A nanobody and its variants against a DUF3247 family protein

The starting design is a nanobody that sits against a DUF3247 family protein, with its framework and CDR2 along a helix and its CDR3 reaching across to the neighbouring surface.

Target sequence: MPKYAPHVYTEQAQIATLEHWVKLLDGQERVRIELDDGSMIAGTVAVRPTIQTYRDEQEREGSNGQLRIDHLDASQEPQWIWMDRIVAVHPMPLGAPQVMP

Starting nanobody: EVQLVESGGGVVQPGRSLRLSCAASGFALSNYIMHWVRQAPGKGLEWIGNIFADGYEAYNPSLKSLVTISRDDSTNTLYLQMNSLRAEDTAIYYCARLNLRSVRSFGNFDYWGKGTLVTVSS

Residues are numbered sequentially along each chain, without an antibody scheme. The structures are predictions, and every outcome is inferred from them rather than measured.

In the framework, W47 rests on target Q12 and A13, and N60 hydrogen-bonds to Q12. In CDR2, F52 lies against target T17 and H20, D54 hydrogen-bonds to H20, and Y56 touches H20 and K23. In CDR3, R101 forms a salt bridge with target E34, S102 bonds to the backbone of target D84, and V103 nestles among target Y9, Q14, T17, L18 and D84. Binder R104 pairs with target D36 and D84, close to the like charge of R85, and binder F106 meets target E11, A13 and Q14. Each mutant is made from, and compared with, the best design so far, called the template.

The first mutant changes R to K at position 101 and S to Y at position 102, a pair predicted to be very harmful. The nanobody can no longer be placed reliably, so there are no new contacts to compare with the old links to target E34 and D84. A tyrosine may be too large for the serine's place, but this mutant cannot separate the changes.

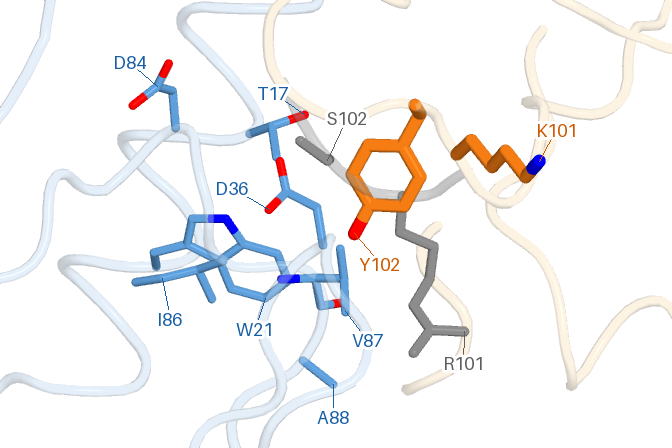
R to K at position 101 and S to Y at position 102 are laid onto the template's pose, with old side chains gray, new ones orange, and target residues, including D36, D84 and V87, blue. Here and below, any dashes link polar atoms that lie close in one sampled model; some don't hold up in repeat predictions, and the text doesn't count them.

Changing S to Q at position 105 is predicted to be helpful. The serine has no stable contact, whereas the longer glutamine lies against target D36 and hydrogen-bonds to its backbone. Binder S102 also gains a hydrogen bond to D36 and packing against D36 and R85. These gains appear to outweigh the loss of binder R104's salt bridge to target D36 and binder F106's contact with target E11. This mutant becomes the template.

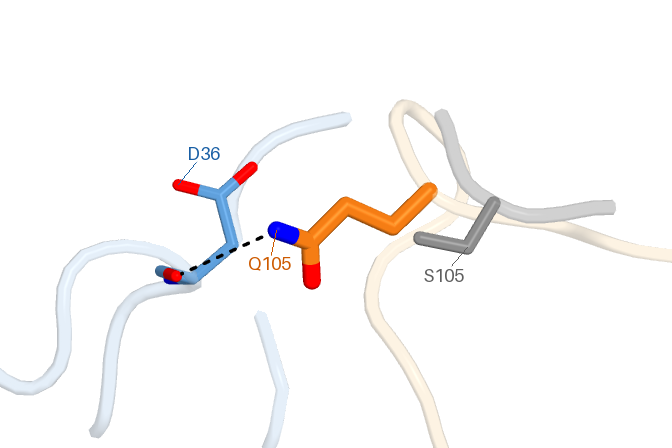
S to Q at position 105 is shown beside target D36.

Together, V to I at position 103 and Q to R at position 105 are predicted to be very harmful. The isoleucine keeps most of the valine's packing but loses target Q14 and a backbone hydrogen bond to target D84. The arginine holds none of the glutamine's contacts with target D36, despite its complementary charge. Either loss could matter, and the template stands.

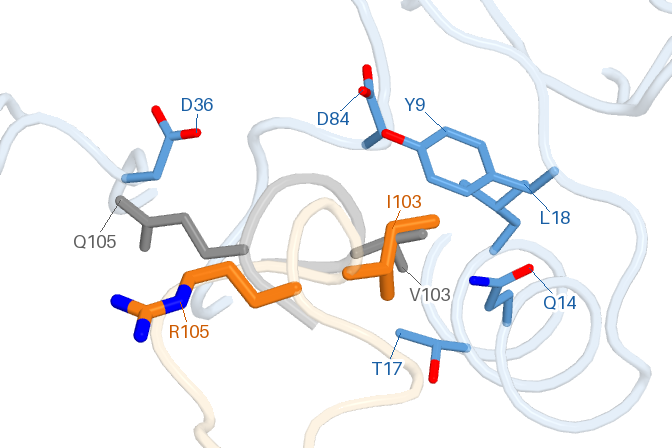
V to I at position 103 and Q to R at position 105 are shown with target Y9, Q14, T17, L18, D36 and D84.

For F to L at position 52, the predicted effect is very harmful. The phenylalanine lies against target T17 and H20, and with leucine no dependable pose emerges. Both side chains are hydrophobic, so the size or flat face of the ring is probably what suits this helix. F52 stays.

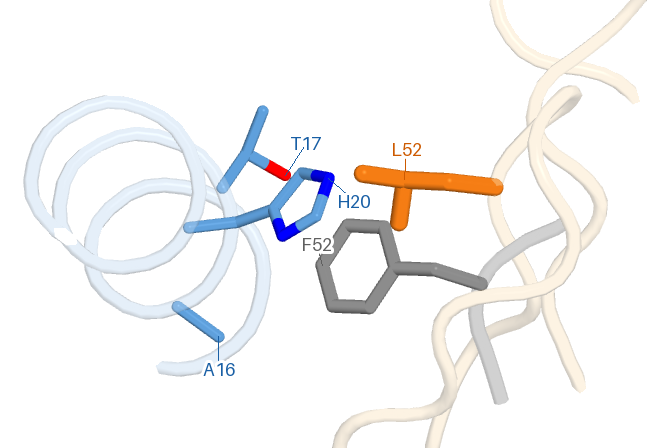
F to L at position 52 is shown with target A16, T17 and H20.

The next mutant, D to E at position 54 with S to I at position 102, is predicted to be harmful. The glutamate preserves the hydrogen bond to target H20. The isoleucine touches target D36 and V87 but, lacking a hydroxyl, loses the serine's bonds to D36 and D84. Binder V103 and R104 also lose their backbone bonds to D84, although R104 gains contacts with target Y9 and D36. The contacts point to position 102 without proving it responsible, and neither change is kept.

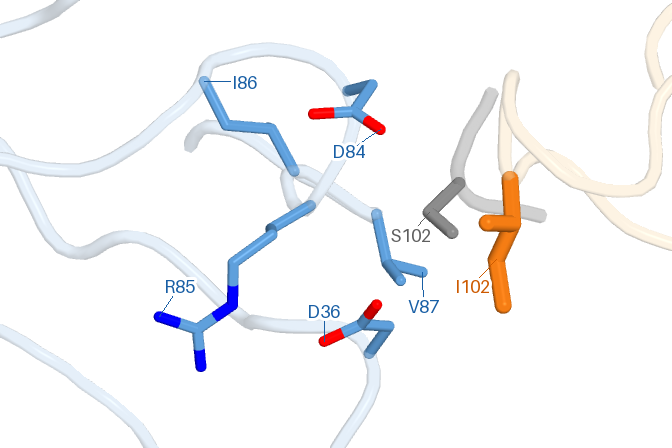
S to I at position 102 is shown among target D36, D84, R85, I86 and V87.

Combining F to L at position 52 with V to Y at position 103 is predicted to be very harmful. No reliable pose replaces the template's packing along the target helix. Since the leucine does this by itself, the mutant says little about the tyrosine, and it is set aside.

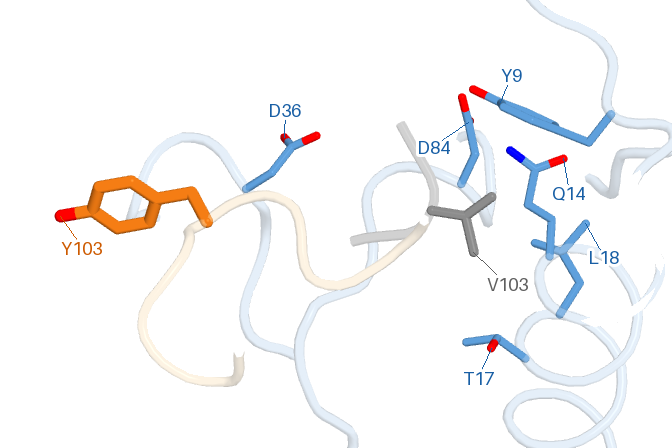
V to Y at position 103 is laid onto the template's pose near target Y9, Q14, T17, L18 and D84.

A to Y at position 53, made with Q to S at position 105, is predicted to be very harmful. The alanine has no lasting contact, the glutamine engages target D36, and the mutant's placement is uncertain. It differs from the starting design only by Y53, which suggests that a bulky ring fits poorly there. The template is unchanged.

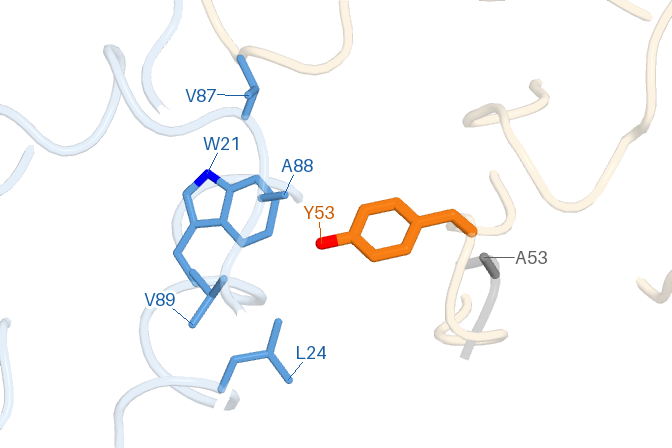
A to Y at position 53 is shown with target W21, L24, V87, A88 and V89.

With L to R at position 100, the predicted effect is helpful. The leucine makes no consistent contact, while the arginine forms a salt bridge with target E34 and lies against target V87. A long, positive side chain seems well suited to reaching an acid across a hydrophobic surface. R100 joins Q105 in the template.

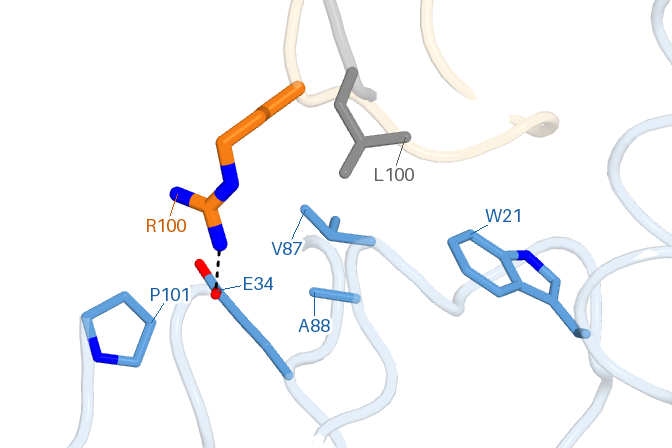
L to R at position 100 is shown with target W21, E34, V87 and A88.

Changing R to Q at position 104 is predicted to be very harmful. The arginine touches target H7, D84 and R85, and holds D84 through both a salt bridge and a backbone hydrogen bond. The neutral glutamine keeps none of this, and the nanobody shifts. The charge pairing probably anchors the loop despite the nearby target R85, and R104 is retained.

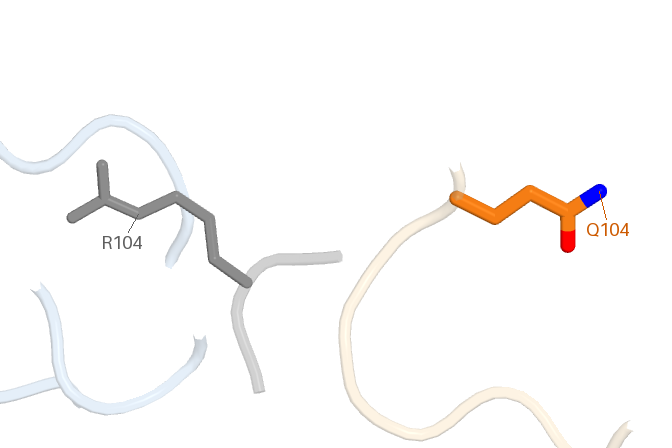
R to Q at position 104 is shown with the template laid onto the new pose and no target residue near enough to draw.

The pairing of R to L at position 100 with V to I at position 103 is predicted to be harmful and is not kept. The leucine gives up target E34 and V87, and binder W47 loses target A16, while the isoleucine here keeps all the valine's contacts. The missing arginine is thus the likelier cause. The earlier I103 mutant differs from this one only by R105 and fares worse, which implicates R105 in that result.

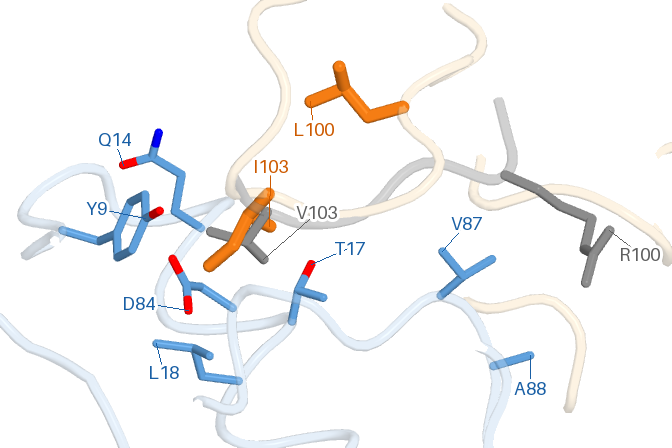
R to L at position 100 and V to I at position 103 are shown with target residues including Y9, T17, L18, D84 and V87.

In the predictions, E to T at position 57 is very harmful. Neither side chain has a steady partner on the target, yet binder S102 loses its contacts with target D36 and its bond to the D84 backbone. The effect seems indirect, and the contacts do not explain how it arises. The mutant is not adopted.

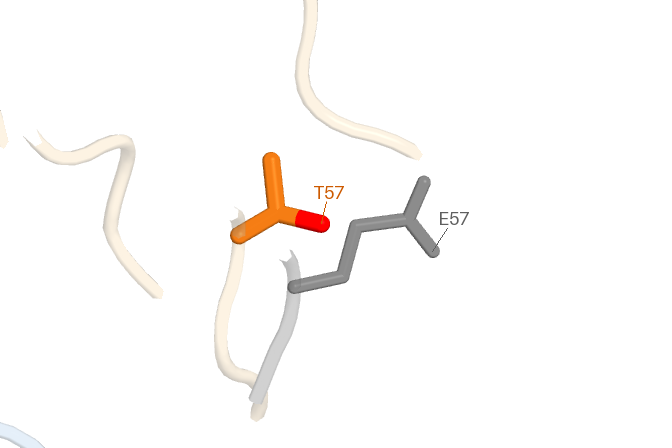
E to T at position 57 is shown with no target residue near enough to draw.

Made alone, R to K at position 101 is predicted to be harmless, leaving the design about level. In this template the arginine only grazes target I86 and V87, and the lysine brushes V87. Binder F52 gains target A16 as binder V103 loses target L18. This casts suspicion on Y102 in the first mutant, although R101 pairs with target E34 in that earlier template. With no clear gain, R101 stays.

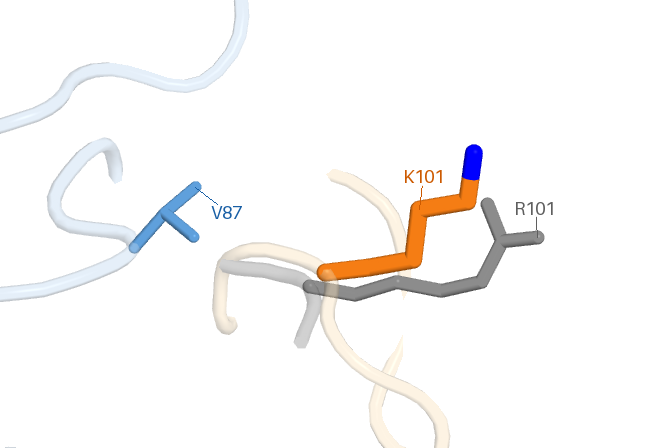
R to K at position 101 is shown beside target V87.

F to I at position 52 and R to D at position 100 are jointly predicted to be very harmful. The mutant has no trustworthy pose and is dropped. It removes the ring from target T17 and H20 and puts a negative charge where the arginine meets target E34, and either could account for the result.

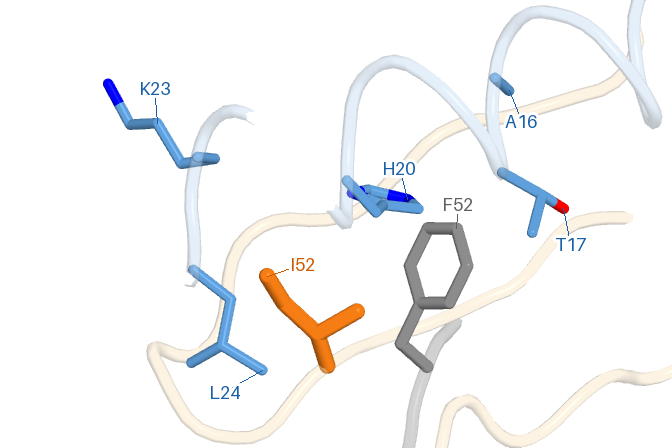
F to I at position 52 is shown with target A16, T17, H20, K23 and L24.

When F to Y at position 52 accompanies V to N at position 103, the predicted effect is very harmful. Again the nanobody cannot be placed with confidence. The added hydroxyl may crowd the helix near target T17 and H20, or the polar asparagine may suit target Y9 and L18 poorly. Neither change is isolated, and neither is kept.

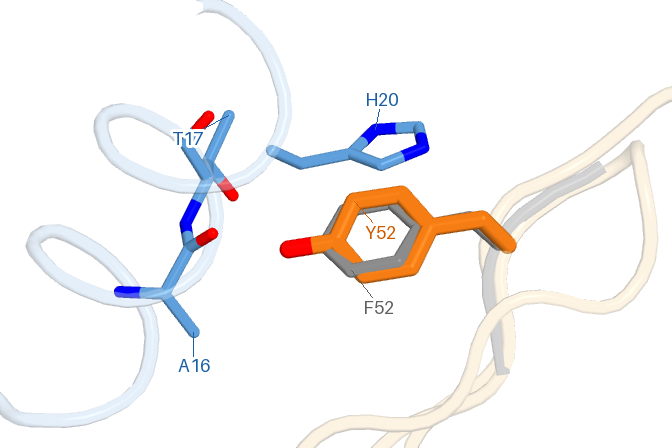
F to Y at position 52 is laid onto the template's pose beside target A16, T17 and H20.

The change of S to R at position 102 is predicted to be very harmful. The serine's hydrogen bonds to target D36 and D84 give way to a glancing contact with D36. The nanobody moves, and binder V103 loses target Y9, Q14 and T17, while binder F106 picks up Y9. As with tyrosine and isoleucine here, a larger residue probably cannot stand in for a closely fitted hydroxyl. S102 remains.

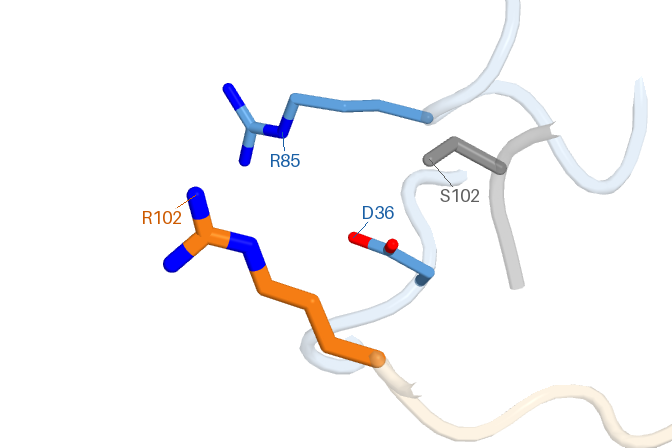
S to R at position 102 is shown near target D36 and R85, with the template laid onto the new pose.

E to T at position 57 combined with F to Y at position 106 is predicted to be helpful. Position 57 still has no stable contact. Nor does F106 in this template, whereas the tyrosine rests on target Q14, whose amide may suit a more polar ring. Since T57 alone is predicted to be very harmful, Y106 makes the difference, although the new contact hardly explains so large a reversal. Both changes enter the template.

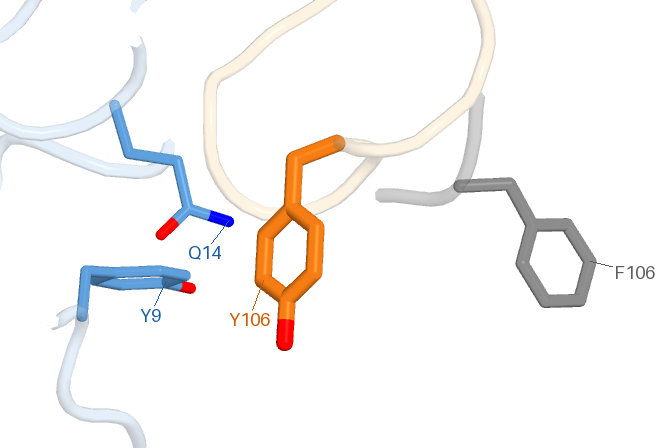
F to Y at position 106 is shown near target Y9 and Q14, with the earlier template laid onto the new pose.

Changing V to L at position 103 is predicted to be harmless, with no clear gain or loss. The leucine keeps the packing against target Y9, Q14, T17, L18 and D84, and the backbone bond to D84. The site apparently accepts a slightly larger aliphatic residue, but the template keeps V103.

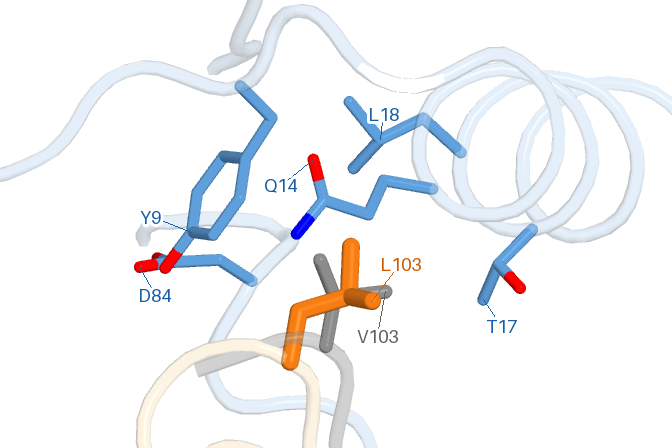
V to L at position 103 is shown among target Y9, Q14, T17, L18 and D84.

The best design overall carries E to T at position 57, L to R at position 100, S to Q at position 105 and F to Y at position 106. It is predicted to be far better than the start, and its modelled interface is moderately confident.

Final nanobody: EVQLVESGGGVVQPGRSLRLSCAASGFALSNYIMHWVRQAPGKGLEWIGNIFADGYTAYNPSLKSLVTISRDDSTNTLYLQMNSLRAEDTAIYYCARLNRRSVRQYGNFDYWGKGTLVTVSS

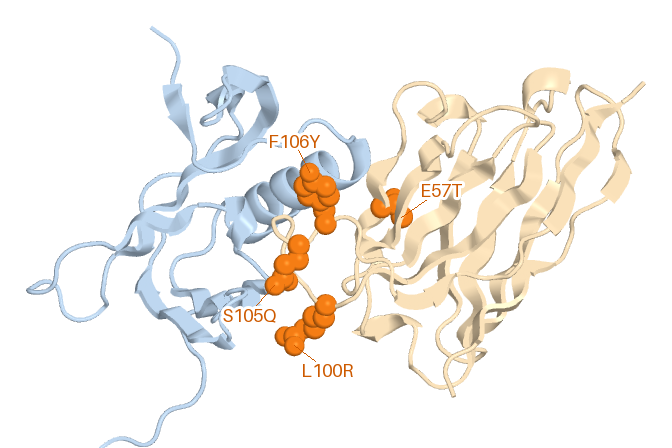
The final complex is shown with the target pale blue, the nanobody pale orange, and side chains that differ from the start as orange spheres.

The predictions favor a binder that covers the target helix from Q12 to K23 and fastens CDR3 around target D36 and D84. Along the helix they favor phenylalanine at binder position 52, flanked by the contacts of W47, D54, Y56 and N60. In CDR3 they favor a small hydrogen-bonding serine at 102, an aliphatic valine or leucine at 103, and arginine at 104 to pair with target D84. Arginine at 100 and glutamine at 105 extend the interface to target E34 and D36, tyrosine at 106 reaches target Q14, and position 101 accepts lysine or arginine when R100 is present. The predictions argue against an aliphatic residue at 52, bulk at 53 or 102, loss of the positive charge at 100 or 104, arginine at 105, and threonine at 57 without tyrosine at 106.